Researcher: A serine on a strand, with a valine beside it and a phenylalanine nearby, marks this site on a cupin type-2 domain-containing protein from the Terrabacteria group. The binder is a nanobody, numbered sequentially along its chain.

The target sequence is: MPHTVITDLAETVTIQPGAVVSKVVHRDEDLDISVFGFDAGEALTEHTASRTAIVQVLEGRLRFTADGEDLDAGPGFWLHMTPGTPHALEAVEPTLMLLTLVRPA

The starting binder is: QVQLVESGGGLVQAGGSLRLSCAASGSISRFNSAGWYRQAPGKQRELVAAILVGDIINYADSVKGRFTLSRDNAKNTVYLQMNSLKPEDTAVYYCNVFLRKLYWGQGTQVTVSS

Modelled complex:
Amino acid sequence: MPHTVITDLAETVTIQPGAVVSKVVHRDEDLDISVFGFDAGEALTEHTASRTAIVQVLEGRLRFTADGEDLDAGPGFWLHMTPGTPHALEAVEPTLMLLTLVRPA
Amino acid sequence: QVQLVESGGGLVQAGGSLRLSCAASGSISRFNSAGWYRQAPGKQRELVAAILVGDIINYADSVKGRFTLSRDNAKNTVYLQMNSLKPEDTAVYYCNVFLRKLYWGQGTQVTVSS
Repeated sequence: MPHTVITDLAETVTIQPGAVVSKVVHRDEDLDISVFGFDAGEALTEHTASRTAIVQVLEGRLRFTADGEDLDAGPGFWLHMTPGTPHALEAVEPTLMLLTLVRPA
Repeated sequence: QVQLVESGGGLVQAGGSLRLSCAASGSISRFNSAGWYRQAPGKQRELVAAILVGDIINYADSVKGRFTLSRDNAKNTVYLQMNSLKPEDTAVYYCNVFLRKLYWGQGTQVTVSS
């Protein structure tokens, strides 16, 4: 079976001044892997996802809120959320975030 | 070379509606993400709405429930439907699209009279 390698996820997206941007870097029948680039102060306002989500920070720092709990999300941060978990986030500094979305079996 | 053409701006009374469109042309494949930002005189440019990966459409809190972002992939066009407009929505609206870098439109004026 084939495999996929990305040697440096942080190089897949360059943070854009004054904006939030995103890119899918891998997609298959089991999951999507995406990288988000936030300039400092950019945010995603409160929302829910329909799929299981894993959030990690590659570079930078987020103020992340999940289920009303405020979390300090720097490099090494790992968060698992079930479908429907309310969450929001704001980049304290320029940030690269990794998002894994898992498809239902 | 990516070129963006915004349209649909204008003058409207408070409570009215406008639909902005942003058509991308040139040597373009499917864009990764796209957004609308606005800038009022004397203020910093701010996010209005962005279509991101993972089925995420991100709205500023000030426009939730009033504005709807959508896209037509066949035409490489994004739309911003703006309902229940307020004088505070008066600004120049800029679209952007992200491929390897961010491309910006020239802006379209929206003026909401009280």

How do they meet?

Modeller: All structures and outcomes here come from computational prediction, not measurement. That serine, target Ser22, touches all three binder CDR loops. CDR2 also covers target Phe36 and Leu44, while CDR3 reaches target Gln16. Each variant is compared with the template, the best design so far.

Researcher: What comes of changing binder asparagine 32 to histidine, serine 33 to threonine, tyrosine 59 to alanine and leucine 102 to tyrosine?

Modeller: The variant ranks far worse. The original residues touch target Lys23, Ser22, Thr45 and Gln16, respectively. The variant has no reliable placement, so no single replacement can be blamed.

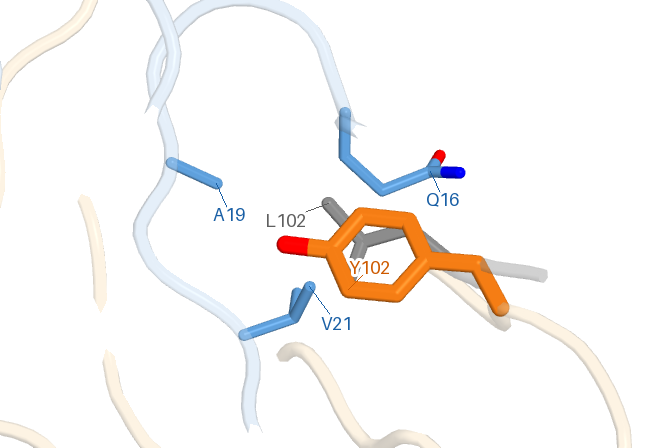
Leucine 102 to tyrosine near target Gln16, Ala19 and Val21, with the old side chain gray, the new orange and target residues blue. These views use one predicted model apiece and draw its polar contacts as dashes; a bond that most other predictions lack is treated as absent in the text.

Researcher: And glycine 54 to phenylalanine, in CDR2?

Modeller: It is expected to hurt. Glycine only grazes target Arg51 and Leu101, whereas the ring lies against target Val24, Arg27, Asp32, Ile33, Ser34 and Leu101. However, binder Asp55 loses its salt bridge to target Arg51, and binder Ile56 leaves target Phe36. Those losses may outweigh the added packing.

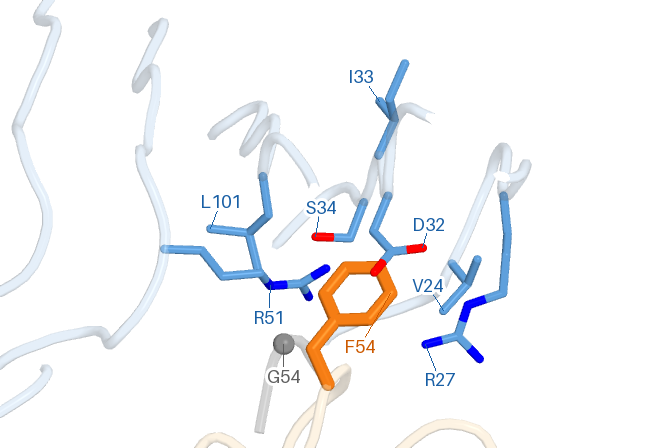
Glycine 54 to phenylalanine, with target Val24, Arg51 and Leu101.

Researcher: What about leucine 52 to phenylalanine?

Modeller: The ranking is essentially unchanged. The ring keeps leucine's contacts with target Val20, Val21, Ser22 and Phe36, and adds Leu44. Binder Asn58 trades a hydrogen bond to target Ala43 for one to His47, while the binder's Asp55 and Ile56 contacts disappear. Gains and losses seem to cancel, and leucine stays.

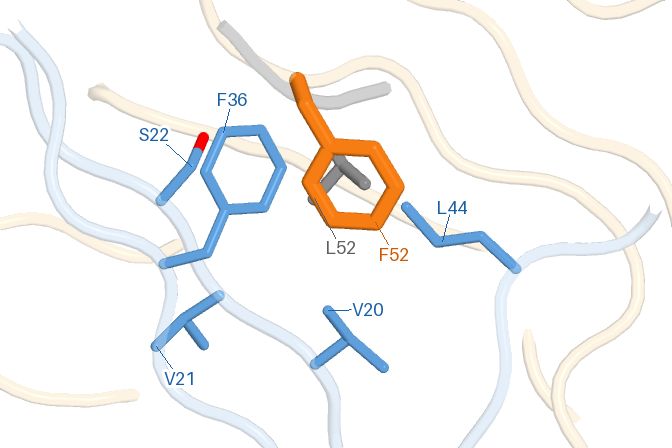
Leucine 52 to phenylalanine, with target Phe36 and Leu44.

Researcher: Suppose asparagine 32 to glutamate, serine 33 to lysine, tyrosine 59 to histidine and lysine 101 to serine come together?

Modeller: That is expected to be a much weaker binder. New charges may fit poorly where small neutral residues meet target Ser22 and Lys23, but the modelled complex is too uncertain to tell.

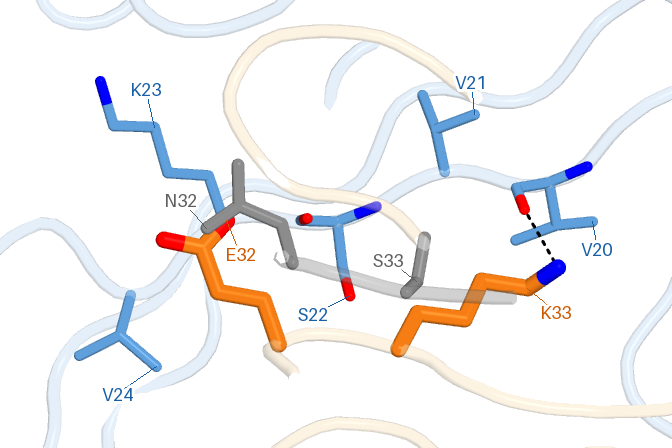
Serine 33 to lysine and asparagine 32 to glutamate, with target Ser22 and Lys23.

Researcher: How about serine 33 to asparagine, valine 53 to alanine, isoleucine 56 to valine and asparagine 58 to aspartate?

Modeller: They rank far worse, and no dependable arrangement emerges. Binder Val53 and Ile56 both cover target Phe36 in the template, so trimming them could cost hydrophobic contact.

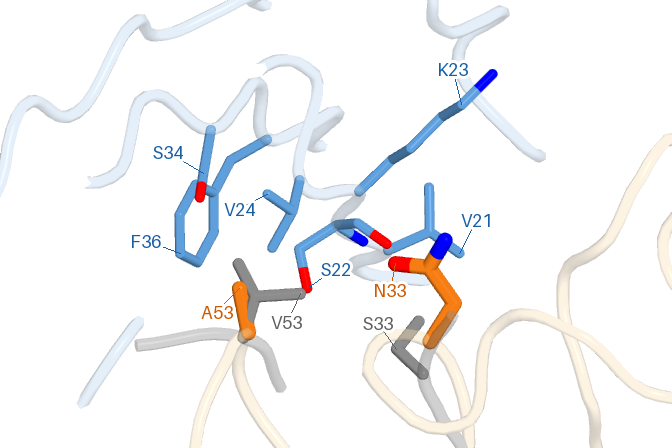
Valine 53 to alanine and serine 33 to asparagine, overlaid on the template's pose near target Ser22 and Phe36.

Researcher: What does asparagine 32 to threonine do alone?

Modeller: It is expected to hurt greatly. This CDR1 position still touches target Lys23 and gains a hydrogen bond to the Ser22 backbone, while binder Phe98 loses contact with that serine. These small shifts do not explain so large a drop.

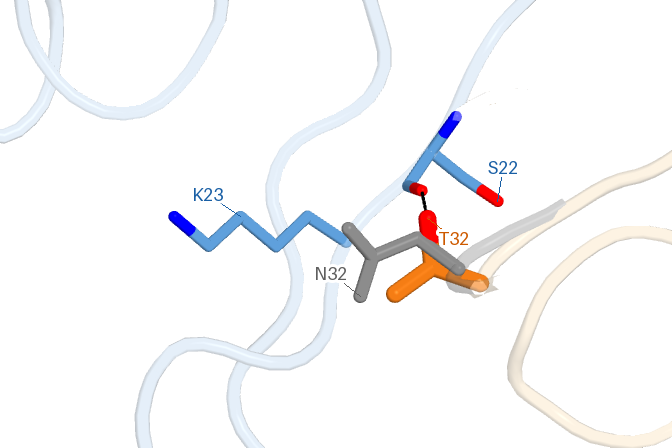
Asparagine 32 to threonine, with target Ser22 and Lys23.

Researcher: And serine 33 to isoleucine with isoleucine 56 to valine?

Modeller: The pair ranks far worse and cannot be placed with confidence. Isoleucine lacks the hydroxyl that bonds to the target's Ser22 backbone, and valine offers target Phe36 less surface. Either could matter.

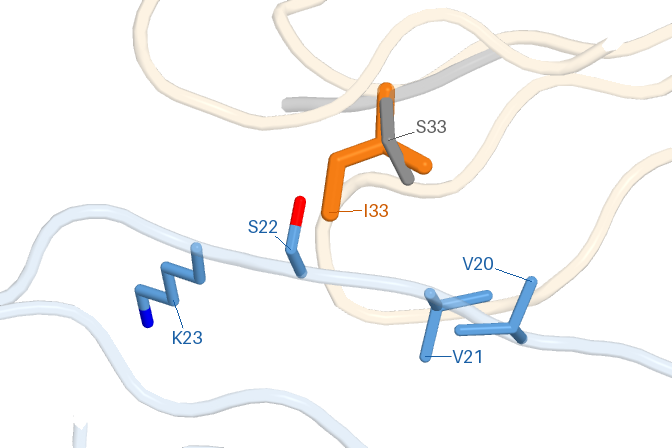
Serine 33 to isoleucine, overlaid on the template's pose near target Val21 and Ser22.

Researcher: What of leucine 52 to glutamate with isoleucine 56 to tyrosine?

Modeller: A much weaker binder is expected, with its position unresolved. Both original residues touch target Phe36. Burying a carboxylate in that hydrophobic patch is probably costly, though tyrosine's bulk may contribute.

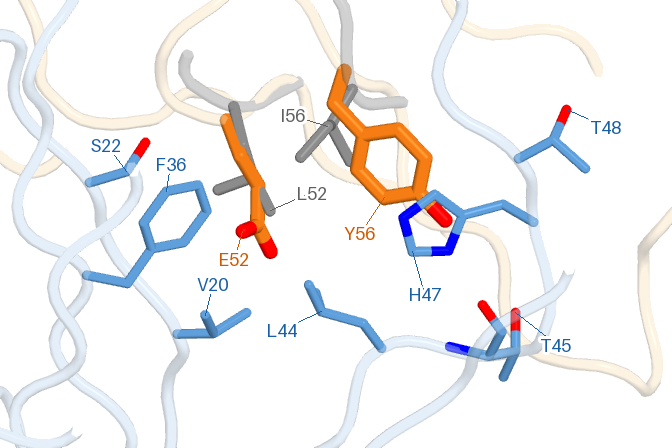
Leucine 52 to glutamate and isoleucine 56 to tyrosine, overlaid on the template's pose near target Phe36 and Leu44.

Researcher: Take serine 33 to valine, leucine 52 to phenylalanine, aspartate 55 to glutamine and tyrosine 59 to phenylalanine.

Modeller: This variant ranks far worse. It removes the hydroxyl that bonds to target Ser22 and the charge that pairs with target Arg51, but without a trustworthy structure the cause stays open.

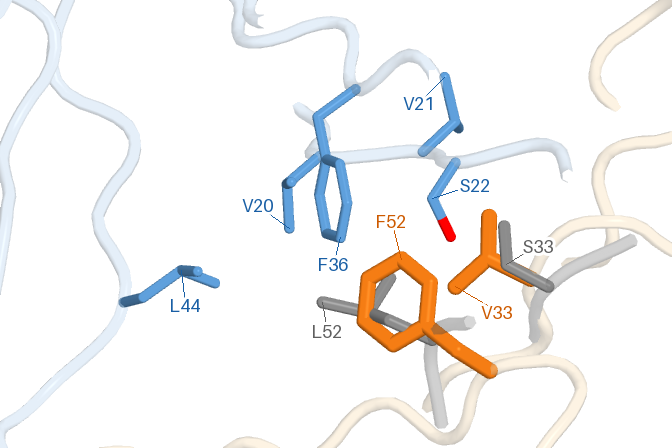
Leucine 52 to phenylalanine and serine 33 to valine, overlaid on the template's pose near target Ser22 and Phe36.

Researcher: And serine 33 to threonine by itself?

Modeller: It ranks better and becomes the template. Threonine keeps the hydrogen bond to the target's Ser22 backbone, adds one to that serine's side chain, and rests against target Val21. The likely advantage is a methyl group added without giving up the hydroxyl.

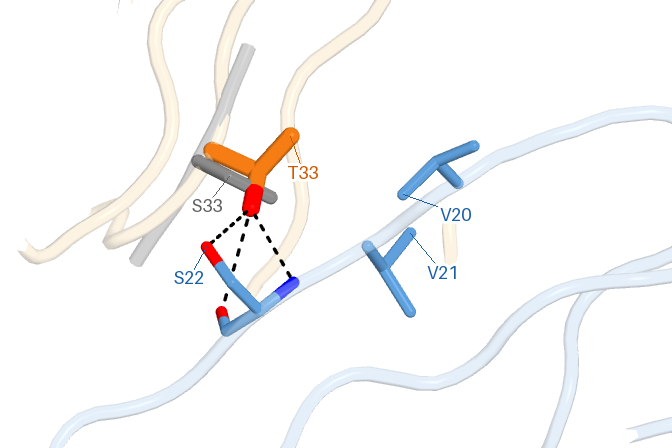
Serine 33 to threonine, with target Val20, Val21 and Ser22.

Researcher: What follows from tyrosine 59 to phenylalanine with phenylalanine 98 to histidine?

Modeller: Together they are expected to hurt badly. The binder shifts, neither position keeps a stable contact, and hydrogen bonds to target Val20 and Gln16 disappear. Polar histidine may be a poor substitute for a ring covering target Gln16, Val21 and Ser22, though its effect is not isolated.

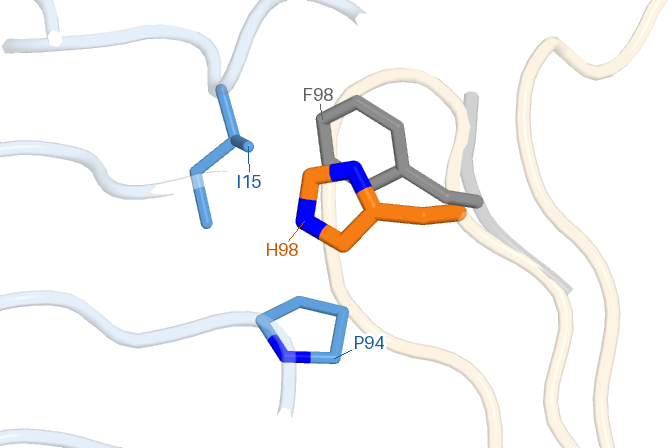
Phenylalanine 98 to histidine, with the old binder overlaid on the new pose near target Ile15 and Pro94.

Researcher: How does glycine 54 to phenylalanine fare alongside binder Thr33?

Modeller: It ranks worse. The ring again reaches the target's Val24 and Leu101 patch, and the binder's Asp55 and Ile56 contacts again vanish. Binder Leu52 also loses target Val20, so the trade still looks unfavorable.

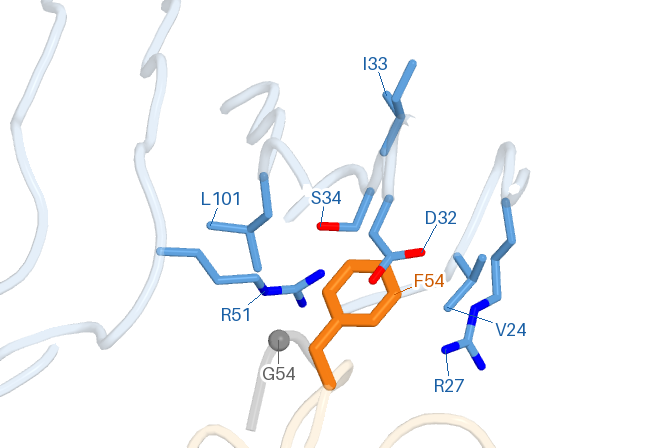
Glycine 54 to phenylalanine, with target Val24, Arg27 and Arg51.

Researcher: And leucine 102 to isoleucine, in CDR3?

Modeller: That is expected to be a far weaker binder. The backbone hydrogen bond and packing with target Gln16 survive, but the contact leucine makes with target Val21 in this template is lost. Branching closer to the backbone may spoil that reach.

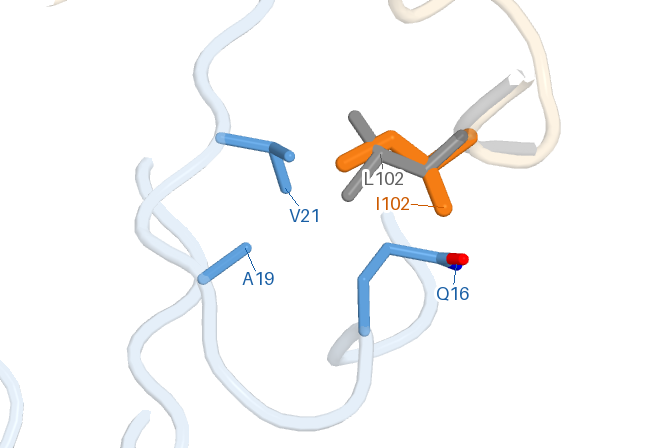
Leucine 102 to isoleucine, with target Gln16 and Val21.

Researcher: What about leucine 52 to phenylalanine with lysine 101 to threonine?

Modeller: The pair is expected to help, and both enter the template. The ring adds target Leu44, and binder Asn58 gains hydrogen bonds to target Thr45 and His47 while losing Ala43. The binder's Asp55 and Ile56 contacts go. Position 101 only brushes target Gln16 before and after, so the contacts do not show why this pair helps when Phe52 alone is neutral in the starting design.

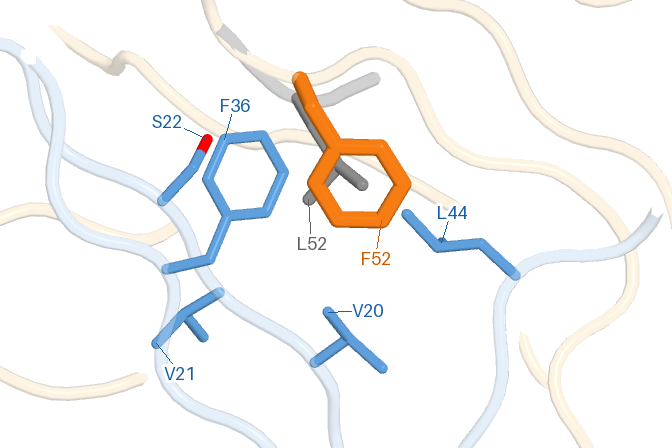
Leucine 52 to phenylalanine, with target Val21, Phe36 and Leu44.

Researcher: Consider asparagine 32 to tyrosine, threonine 33 to serine, asparagine 58 to leucine and threonine 101 to glutamate.

Modeller: The set ranks far worse. Tyrosine adds contact with target Val24, but serine gives up threonine's extra contacts. Leucine still touches target Leu44 yet cannot hydrogen-bond to Thr45 or His47. These losses plausibly dominate.

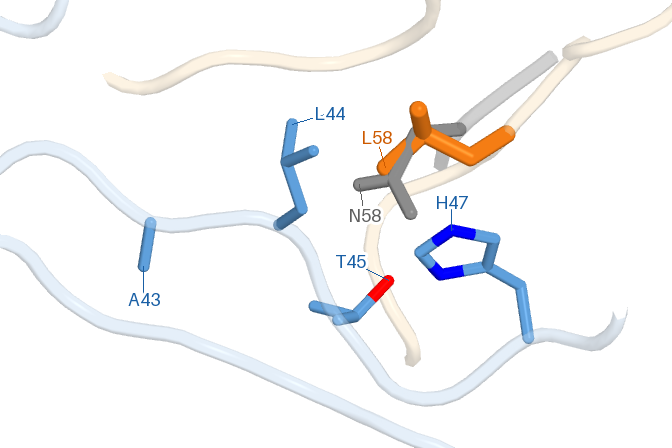
Asparagine 58 to leucine, with target Leu44, Thr45 and His47.

Researcher: What does glycine 54 to phenylalanine do with binder Phe52 present?

Modeller: It ranks about level, so glycine stays. The ring covers the same patch as before, while binder Val53 loses target Phe36. This template already lacks the Asp55 and Ile56 contacts, which may be why the penalty fades.

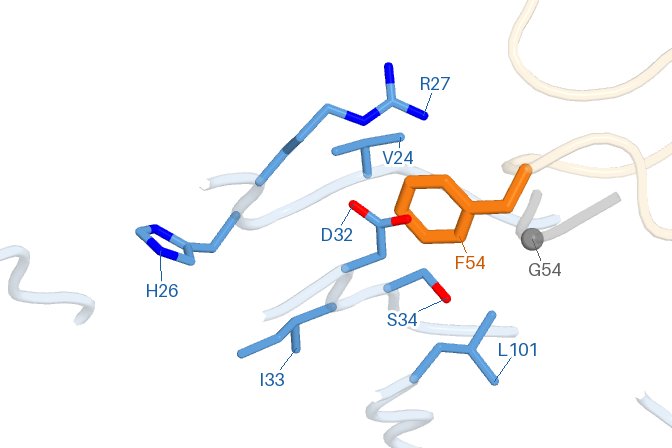
Glycine 54 to phenylalanine, with target Val24, His26 and Leu101.

Researcher: And asparagine 32 to tyrosine, asparagine 58 to tyrosine, tyrosine 59 to leucine and leucine 102 to phenylalanine?

Modeller: A much weaker binder is expected, with no credible placement. Larger rings could disrupt the template's hydrogen bonds to target Thr45 and His47, or its fit against Gln16 and Val21.

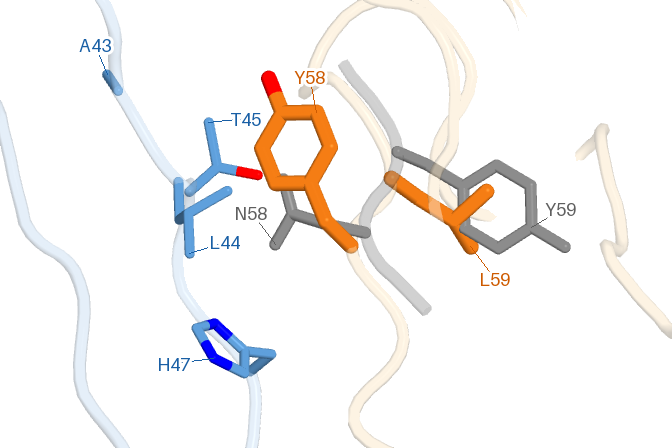
Asparagine 58 to tyrosine and tyrosine 59 to leucine, with target Leu44, Thr45 and His47.

Researcher: How about isoleucine 28 to serine, alanine 34 to serine, glycine 54 to phenylalanine and arginine 100 to aspartate?

Modeller: This ranks better, and all four are kept. The ring again covers the target's Val24 and Leu101 patch, and binder Val53 leaves target Phe36. Binder positions 28 and 34 make no lasting contact, and position 100 only skims target Gln16 either way. Since the ring alone is neutral, the others presumably contribute, but the contacts do not reveal how.

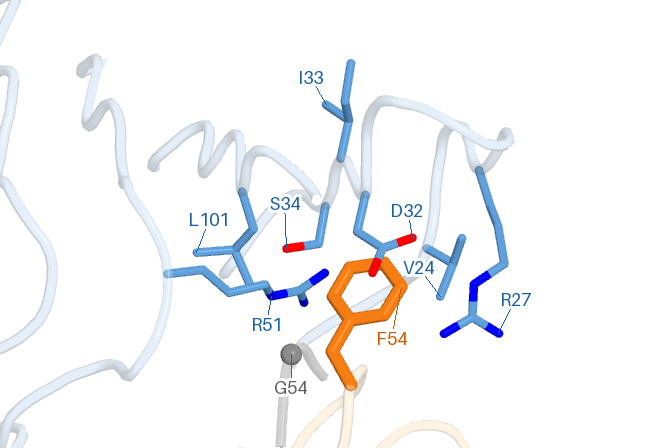
Glycine 54 to phenylalanine, with target Val24, Ser34 and Leu101.

Researcher: Which design is best overall?

Modeller: That last variant, which ranks far better than the start. It carries Ser28, Thr33, Ser34, Phe52, Phe54, Asp100 and Thr101.

Its sequence is: QVQLVESGGGLVQAGGSLRLSCAASGSSSRFNTSGWYRQAPGKQRELVAAIFVFDIINYADSVKGRFTLSRDNAKNTVYLQMNSLKPEDTAVYYCNVFLDTLYWGQGTQVTVSS

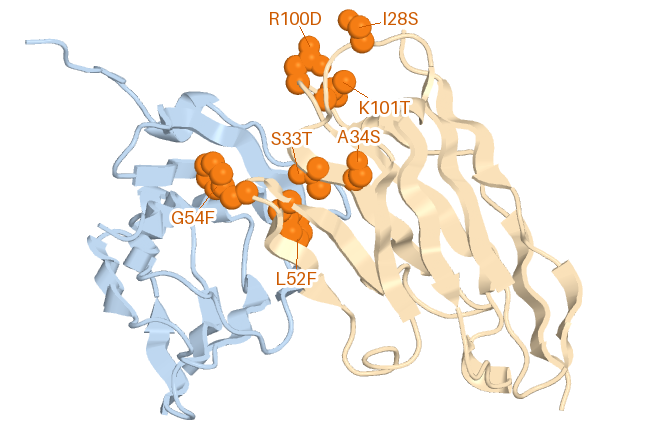
The final complex, with the target pale blue, the binder pale orange and side chains that differ from the start as orange spheres.

Researcher: What does this target want from a binder?

Modeller: The predictions favor a close fit along the target strand from Val20 to Val24. On the binder, that means threonine at 33, offering both hydroxyl and methyl, with hydrophobic residues at 52, 53 and 98. Binder Asn58 supplies hydrogen bonds to target Thr45 and His47, while framework Tyr37 and Lys64 bond to the target backbone. Phenylalanines at binder positions 52 and 54 are favored only in combination with other replacements.

The clearest things to avoid in the binder are threonine at 32 and isoleucine at 102, each predicted to be very costly alone. Larger or nonpolar residues at 33, glutamate at 52, histidine at 98 and loss of Asn58 also look unfavorable, though that evidence comes only from combined replacements.